# Substitutions in a minibinder against a Trm112 family protein

The target was a Trm112 family protein from the TACK group: MKRNMVEILACPMDKHHPLELFECGSDGDKVLEGALYCTECSRFYPIIDEIPVMLPDELRDKEEEMEFLKKNRESLPEKVTGSASPWHL

The starting minibinder had this sequence: NELRELKRIARELIRNIRSGEFERVLDRAERRLKRMYRRSRRHKRLIKMLRQLVIGFGAARQGKASERQLEIAREALEEAVEEIEEEMEAEANQ

Predicted structure:
């Protein structure tokens, strides 16, 4: 995901904009791993392999995303790793 | 077939990015991409990529998109078309 995409992204659940962006791994202007966070509904959307997982909960892979949160716990704020919807550590 | 459908969706969005129909085109695209993702066996990554752009245009559909936001969106859609076309060419050469 190019970093400037945060300027156009909105939460899929409540259309809130802008989302907060937290980078865990980047290459130049590309975010390889990270998280988008909606301050209105407290949902997070992981960025995995350069693609933000902007999907409804029933299409998301809880097991993969829990591993993502464990891997990046030290790089992400507590509101993402410990308190966010749809799941947290 | 899925790739041709993805390309069609992306091109329709490009054609309508500055039109009064853009919000309706976005709504249709979002619903269609959701169904395609649920049923896809081969192209989930590309479907997810295009859906991310359609979600981003959700901010634009509120009628408040700046020229900078529209340019970022257009460039991202053109890049998405290129990725879809590359995959179509790769499949055709196998």
């Amino acid at each position: 995901m190019k970093r400037n995409m945060v300027e156009i992204l909105a939460c899929p659940m409540d259309k809130h904009h802008p989302l907060e962006l937290f980078e865990c791994g980047s290459d130049g202007d590309k975010v390889l791993e990270g998280a988008l966070y909606c301050t209105e509904c407290s949902r997070f959307y992981p960025i995995i392999d350069e693609i933000p997982v902007m999907l409804p909960d029933e299409l998301r892979d809880k097991e993969e995303e829990m591993e993502f949160l464990k891997k990046n716990r030290e790089s992400l704020p507590e509101k993402v790793t410990g308190s966010a919807s749809p799941w947290h550590l | 077939n899925e790739l041709r459908e993805l390309k069609r969706i992306a091109r329709e969005l490009i054609r309508n990015i500055r039109s009064g129909e853009f919000e309706r085109v976005l709504d249709r695209a979002e619903r269609r991409l959701k169904r395609m993702y649920r049923r896809s066996r081969r192209h989930k990554r590309l479907i997810k990529m295009l859906r991310q752009l359609v979600i981003g245009f959700g901010a634009a559909r509120q009628g408040k998109a700046s020229e900078r936001q529209l340019e970022i969106a257009r460039e991202a859609l053109e890049e998405a078309v290129e990725e879809i076309e590359e995959e179509m060419e790769a499949e055709a050469n196998q």

Every complex structure was predicted, and every effect on binding was computed from those structures rather than measured.

## 1. I55R

Ile55, on the binder's third helix, lay against the target's Pro12 and Met54. With I55R, the candidate outperformed the starting design in silico and became the best design so far.

The arginine kept both contacts, reached on to the target's Leu55 and Pro56, and formed a hydrogen bond with the Met54 backbone. It probably suited this loop because its long stem could rest on nonpolar side chains while its polar tip met the main chain.

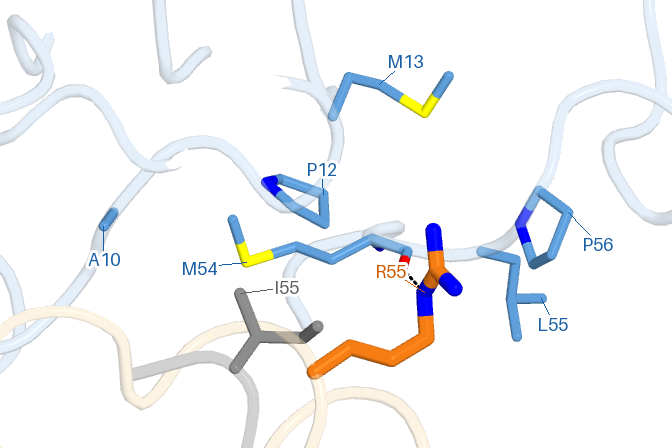
I55R beside the target's Pro12, Met54, Leu55 and Pro56, with the old side chain in gray, the new one in orange and target residues in blue. Each close-up shows one of several predicted models, with close polar atoms joined by dashes; the text goes by what most predictions agree on, which may be fewer bonds.

## 2. R68T

R68T replaced an arginine on the binder's fifth helix that leaned on the target's Glu7 and formed a salt bridge with it. The calculation showed no real preference, and Arg68 stayed.

Threonine only grazed Glu7, and the binder's Gln52 lost contact with the target's Met54. The salt bridge seemed to be worth little, as is common for charge pairs that must compete with water.

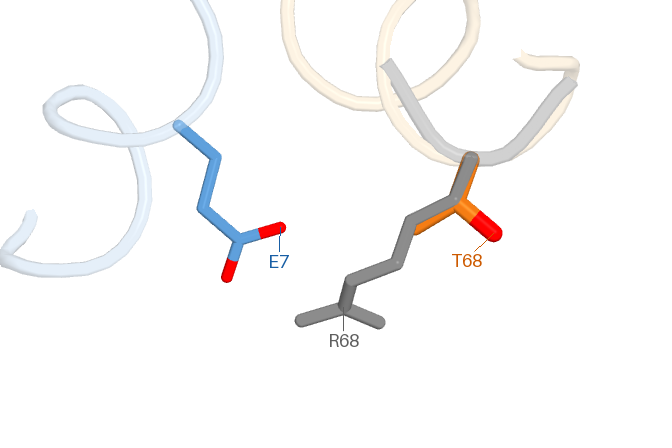
R68T next to the target's Glu7.

## 3. A59P

Ala59, on the binder's fourth helix, touched the target's Ile8 and shared a backbone hydrogen bond with it. A59P made the design far more likely to bind, by the model, and was carried forward.

Proline gave up that hydrogen bond but rested against both Ile8 and His17 of the target. Elsewhere the binder's Ala73 met Ile8 and its Gln52 met the target's Ile51, although Arg55 no longer lay against the target's Met54. The ring may have supplied extra nonpolar surface while stiffening this part of the binder in a useful shape.

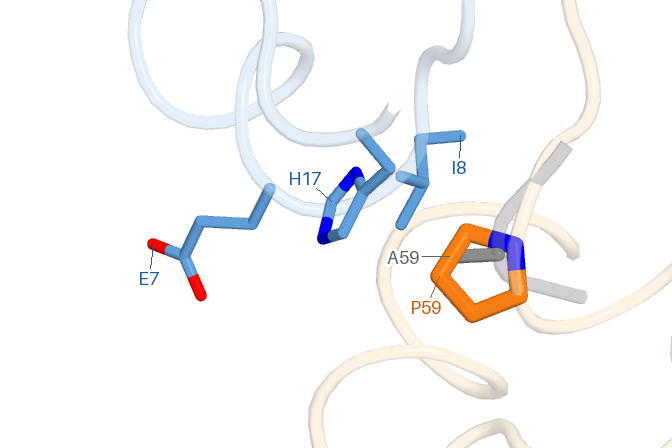
A59P with the target's Glu7, Ile8 and His17.

## 4. G56W

G56W put tryptophan at the end of the binder's third helix, where Gly56 made a main-chain hydrogen bond to the backbone of the target's Ala10. The calculation strongly disfavored the candidate, and glycine was retained.

The binder could not be placed reliably on the target, so there were no new contacts to interpret. Two backbones must come close to bond in this way, and there was probably no room for an indole ring.

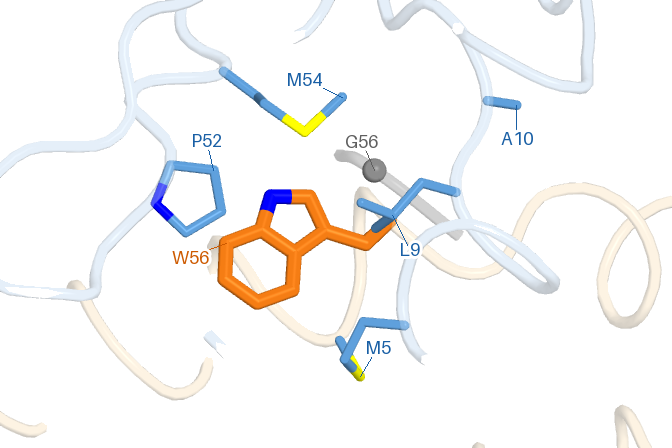
G56W among the target's Met5, Leu9, Ala10, Pro52 and Met54.

## 5. R55K

R55K exchanged one positive side chain for another. In the best design so far, Arg55 touched the target's Pro12, Leu55 and Pro56 and bonded to the backbone of its Met54. The candidate underperformed by a wide margin in silico and was dropped.

Lysine kept only Pro12. The binder's Tyr37, Arg51 and Gln52 also parted from the target's Leu59, Pro56 and Ile51, respectively. Positive charge alone was apparently insufficient, and arginine's advantage more likely lay in its reach and its broad hydrogen-bonding tip.

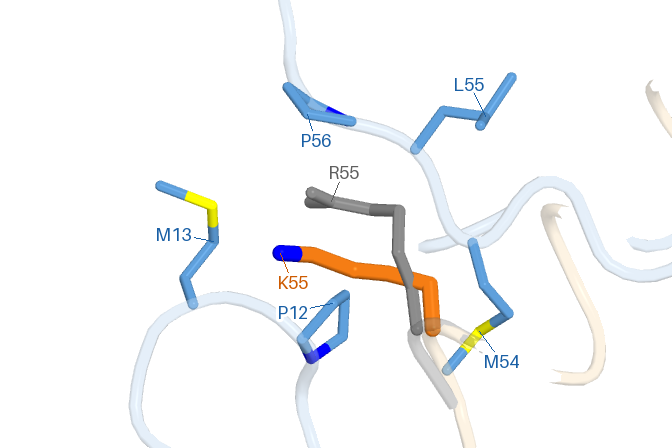
R55K near the target's Pro12, Met54, Leu55 and Pro56.

## 6. Q52K

Gln52, on the binder's third helix, stretched along a target loop, touching Ile51, Pro52, Met54 and Leu55. By the model, Q52K left the design much less likely to bind, so it was not kept.

Lysine traded Met54 for Val53 on that loop, while the binder's Tyr37, Lys48 and Arg51 lost their contacts with the target's Leu59, Leu55 and Pro56. A long, charged side chain may have been hard to accommodate against this largely nonpolar stretch, unsettling its neighbors.

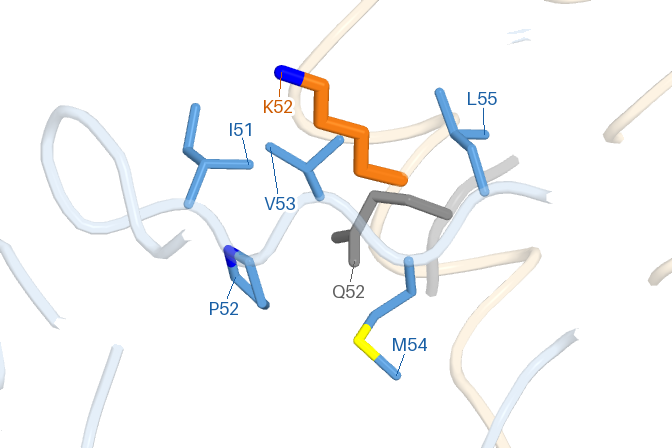
Q52K along the target loop from Ile51 to Leu55.

## 7. R45E/L53Y

R45E/L53Y changed two residues on the binder's third helix. Arg45 had no consistent partner, and Leu53 just brushed the target's Met5. The pair was disfavored by the calculation and set aside.

Glu45 likewise found no lasting partner, while Tyr53 settled against the target's Met5 and Pro52. The binder's Met49 gained the target's Ile51, but Gln52 lost the target's Ile51 and Pro52, and Arg51 lost its contact with Pro56. The tyrosine may have crowded Gln52, though its effect could not be separated from that of the charge reversal.

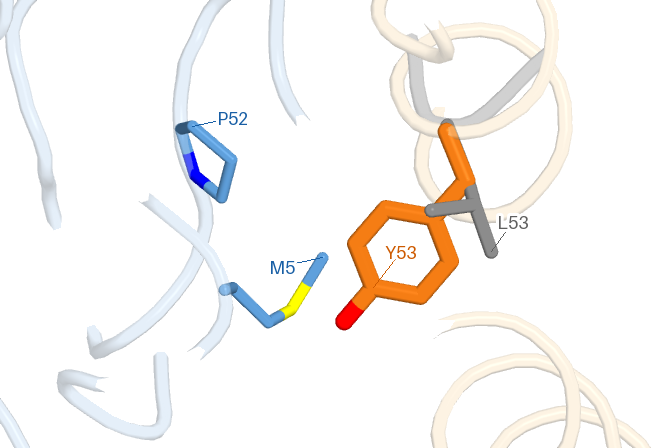
L53Y with the target's Met5 and Pro52.

## 8. P59S

P59S put serine in place of the binder proline that rested on the target's Ile8 and His17. In silico, this candidate greatly underperformed the best design so far, and Pro59 remained.

Serine made only glancing contact with the target's Glu7, Ile8 and His17. The binder's Ala73 came away from Ile8, and its Gln52 from the target's Ile51 and Pro52. Like the earlier alanine, serine presumably lacked the bulk and rigidity of the ring.

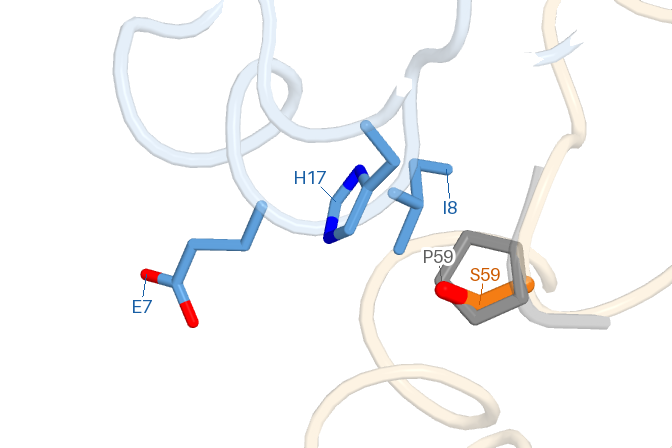
P59S beside the target's Glu7, Ile8 and His17.

## 9. R51L/R55E

R51L/R55E removed two arginines a turn apart on the binder's third helix. Both touched the target's Leu55 and Pro56, and Arg55 also engaged Pro12 and the Met54 backbone. The model found the candidate about as likely to bind as the best design so far, which stayed unchanged.

Leu51 held on to the target's Leu55, but Glu55 lost the hydrogen bond and merely skimmed Ala10, Pro12, Met54 and Pro56. The binder's Gln52 and Ala73 also lost the target's Ile51 and Ile8. The contacts did not explain the even result, although one substitution may have offset the other.

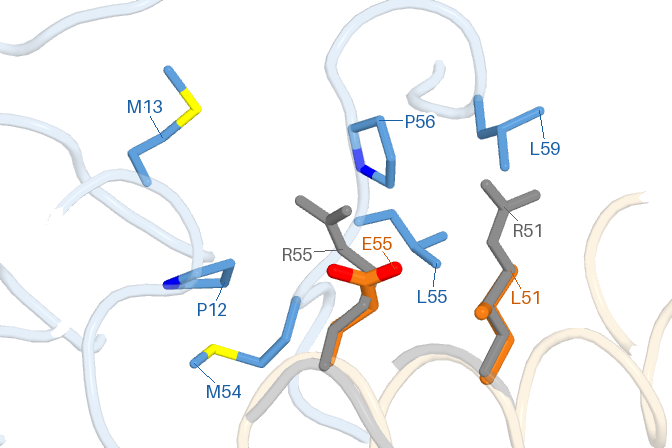
R51L/R55E with the target's Pro12, Met54, Leu55, Pro56 and Leu59.

## 10. E79D

Glu79, on the binder's fifth helix, formed a salt bridge with the target's Lys2. Shortening it through E79D made no appreciable difference in silico, and glutamate was kept.

Aspartate made the same bridge. The flexible lysine could probably adjust to an acid of either length.

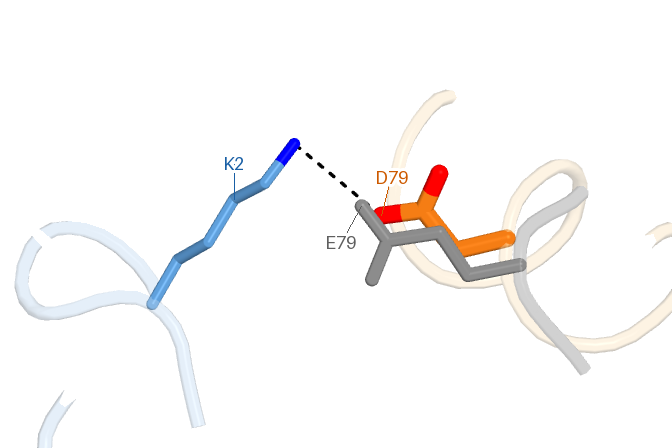
E79D next to the target's Lys2.

## 11. R51E/R55P

R51E/R55P again replaced the two binder arginines that covered the target's Leu55 and Pro56, with Arg55 also reaching Pro12 and the Met54 backbone. The calculation heavily disfavored this combination, and it went no further.

Glu51 touched only the target's Leu55, and Pro55 only its Pro12. The binder's second helix gained contacts with the target's Leu55, Pro56 and Glu58, but Gln52 came away from the target's Ile51, Met54 and Leu55. Proline could have distorted the third helix, and glutamate could have been a poor neighbor for leucine, but neither was tested alone.

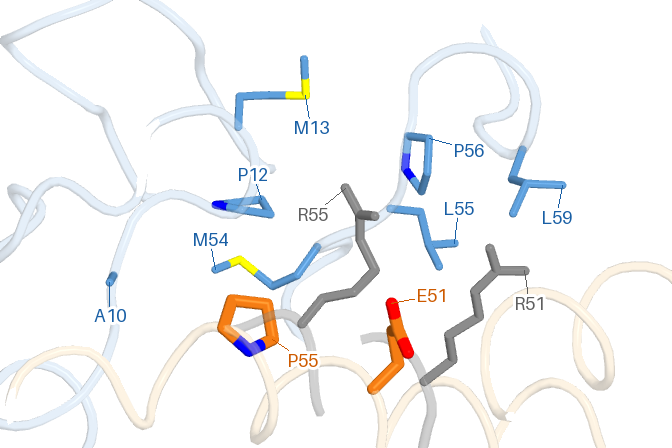
R51E/R55P near the target's Pro12, Met54, Leu55, Pro56 and Leu59.

## 12. R45K

R45K was a conservative substitution on the binder's third helix, where Arg45 made no persistent contact with the target. It was neither favored nor disfavored by the calculation, and the best design so far stood.

Lysine made faint contact with the target's Asp49, apparently too little to matter.

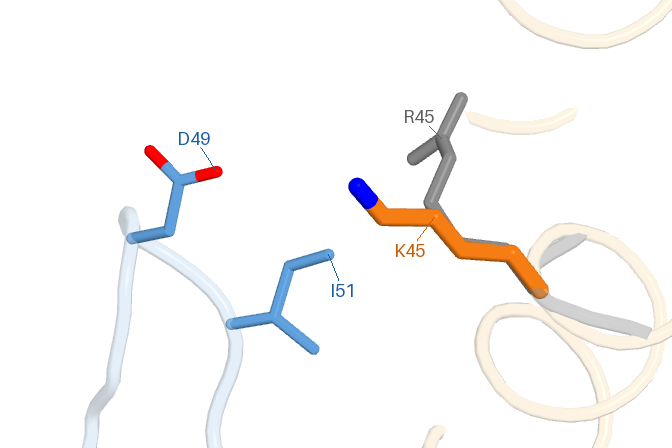
R45K with the target's Asp49 and Ile51.

## 13. R45K/Q52S

R45K/Q52S paired that same substitution of the unengaged Arg45 with a shortening of the binder's Gln52, which lay across the target's Ile51, Pro52, Met54 and Leu55. The candidate was more likely to bind, by the model, and both substitutions were carried forward.

Ser52 hydrogen-bonded to the target backbone at Pro52 and Met54 and still touched Met54, while Lys45 again just grazed Asp49. The binder's Met49 and Glu79 settled against the target's Ile51 and Lys2, though Arg51 lost the target's Pro56. Since R45K alone had been neutral, serine probably accounted for the gain, its short side chain placing a hydroxyl right beside the loop's main chain.

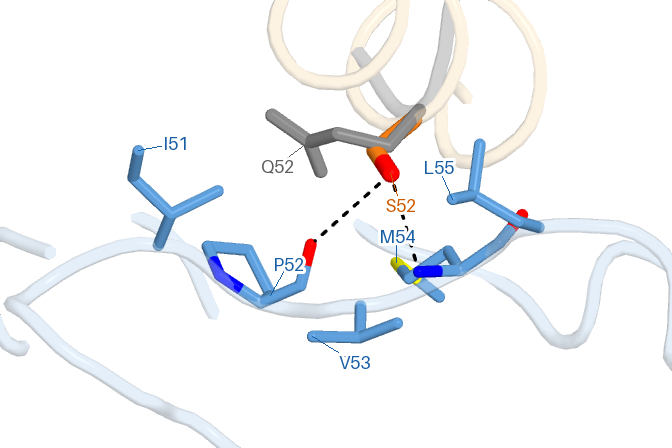
Q52S beside the target loop from Ile51 to Leu55.

## 14. E79K

E79K reversed the charge of the binder's Glu79, which now lay against the target's Lys2 as well as forming a salt bridge with it. The candidate performed about as well in silico as the best design so far and was not adopted.

Lys79 had no stable contact with the target. With aspartate and lysine both tolerated, this bridge appeared to contribute little.

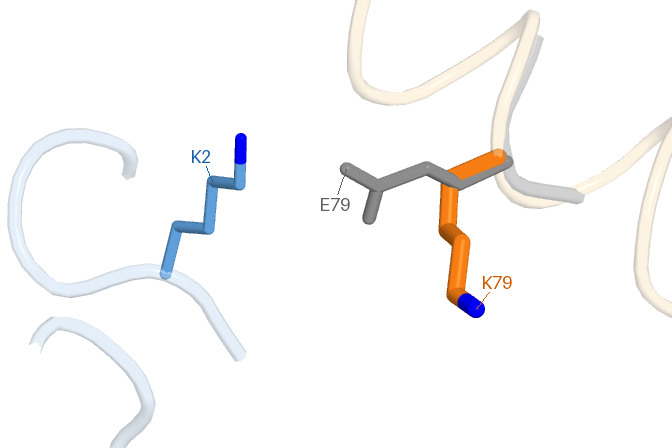
E79K and the target's Lys2.

## 15. F57Q/P59A

F57Q/P59A altered two binder residues that touched the target's Ile8: Phe57, in the loop after the third helix, and Pro59, which also met His17. By the model, the candidate was far less likely to bind, and it was discarded.

Gln57 scarcely reached Ile8. Ala59 made a backbone hydrogen bond to Ile8 but lacked proline's side-chain contacts. The binder's Ala73 lost Ile8 too, while its Leu53 gained the target's Met5. Thinning the nonpolar cover around Ile8 was the likely cost. Alanine had already fared much worse than proline, so the share due to F57Q remained unknown.

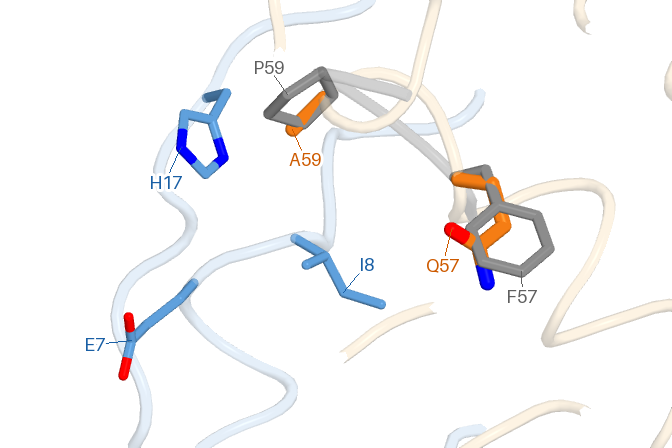
F57Q/P59A with the target's Glu7, Ile8 and His17.

## 16. K48V

Lys48, on the binder's third helix, rested against the target's Leu55. The calculation was essentially indifferent to K48V, so lysine stayed.

Valine preserved the Leu55 contact, and the binder's Lys45 picked up the target's Ile51. Position 48 seemed to need only some hydrocarbon surface, which either valine or a lysine stem could provide.

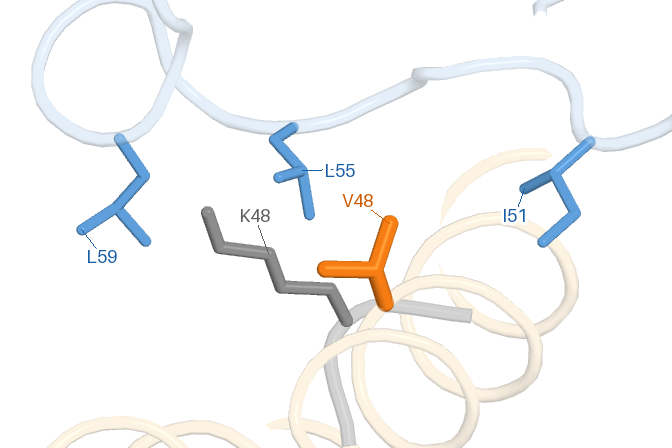
K48V near the target's Ile51, Leu55 and Leu59.

## 17. Q69H/I72Y

Q69H/I72Y introduced two rings where the binder's fifth helix met a target helix. Gln69 bonded to the backbone of the target's Glu7 and touched Ile8, while Ile72 sat against Asn4, Glu7 and Ile8. The candidate underperformed severely in silico, and neither substitution was kept.

Both new residues preserved those interactions, and His69 added contact with Glu7. The only loss was between the binder's Ala73 and the target's Ile8, which hardly explained so large a drop. The rings may have wedged the helices apart, but neither could be singled out.

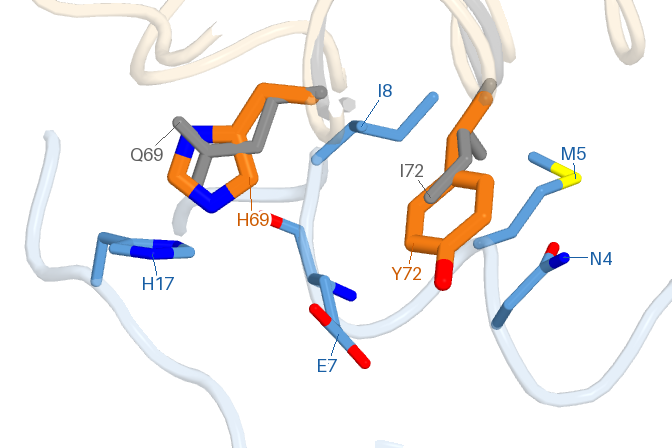
Q69H/I72Y beside the target's Asn4, Glu7 and Ile8.

## 18. R51L

R51L replaced the binder's Arg51, whose only partner at this stage was the target's Leu55. The calculation favored the candidate, making it the best design so far.

Leucine kept that contact, and the binder's second helix engaged more fully: Lys34 met the target's Pro56, Tyr37 met Leu55, and Arg38 formed a salt bridge with Glu58. A shorter side chain may have let that helix approach, with leucine also matching its nonpolar partner. Similar contacts had appeared with R51E/R55P, however, so they were evidently not sufficient alone. The result also supported the idea that leucine had masked a cost of glutamate in R51L/R55E.

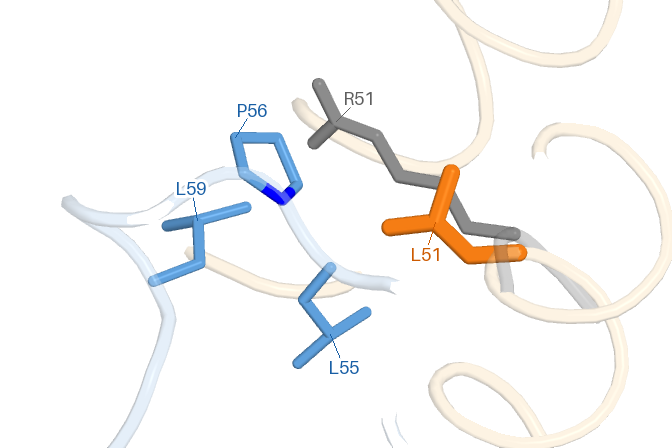
R51L with the target's Leu55, Pro56 and Leu59.

## The final design and what the predictions favored

Candidate 18 was the best overall. It carried R45K/R51L/Q52S/I55R/A59P, had a confidently predicted interface, and far outperformed the starting design in silico.

Its sequence was: NELRELKRIARELIRNIRSGEFERVLDRAERRLKRMYRRSRRHKKLIKMLLSLVRGFGPARQGKASERQLEIAREALEEAVEEIEEEMEAEANQ

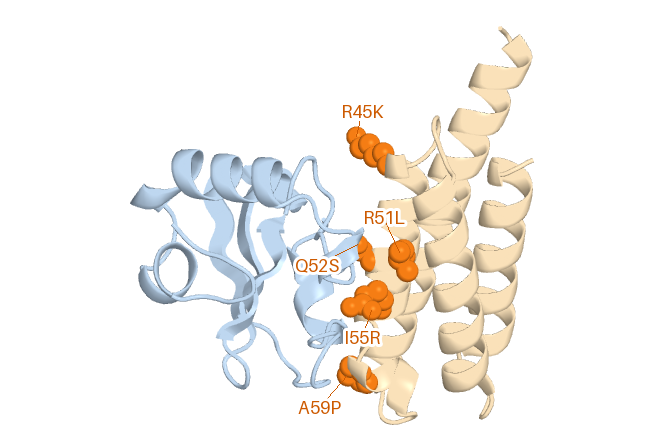
The whole final complex, with the target in pale blue, the binder in pale orange and the side chains that differ from the start as orange spheres.

The predictions favored a binder that gripped two neighboring regions. Along the target loop from Ile51 to Pro56, they preferred nonpolar contact combined with hydrogen bonds to the main chain. On the binder, that meant a compact hydrophobic leucine at 51, a small hydroxyl-bearing serine at 52 and a long arginine at 55. Around the target's Ile8 and Ala10, they favored a rigid proline at binder position 59 and glycine at 56, with the binder's Phe57, Gln69, Ile72 and Ala73 completing the enclosure of Ile8.

The binder's charged residues at 45, 48, 68 and 79 tolerated the single substitutions tried, even where a salt bridge was lost. The substitutions to avoid, by the model, were lysine at 52 or 55, a bulky tryptophan at 56, and alanine or serine at 59, along with the pairs R45E/L53Y, R51E/R55P, F57Q/P59A and Q69H/I72Y. Overall, the predictions rewarded a close fit to the target's backbone and nonpolar side chains more than added bulk or outlying charge pairs.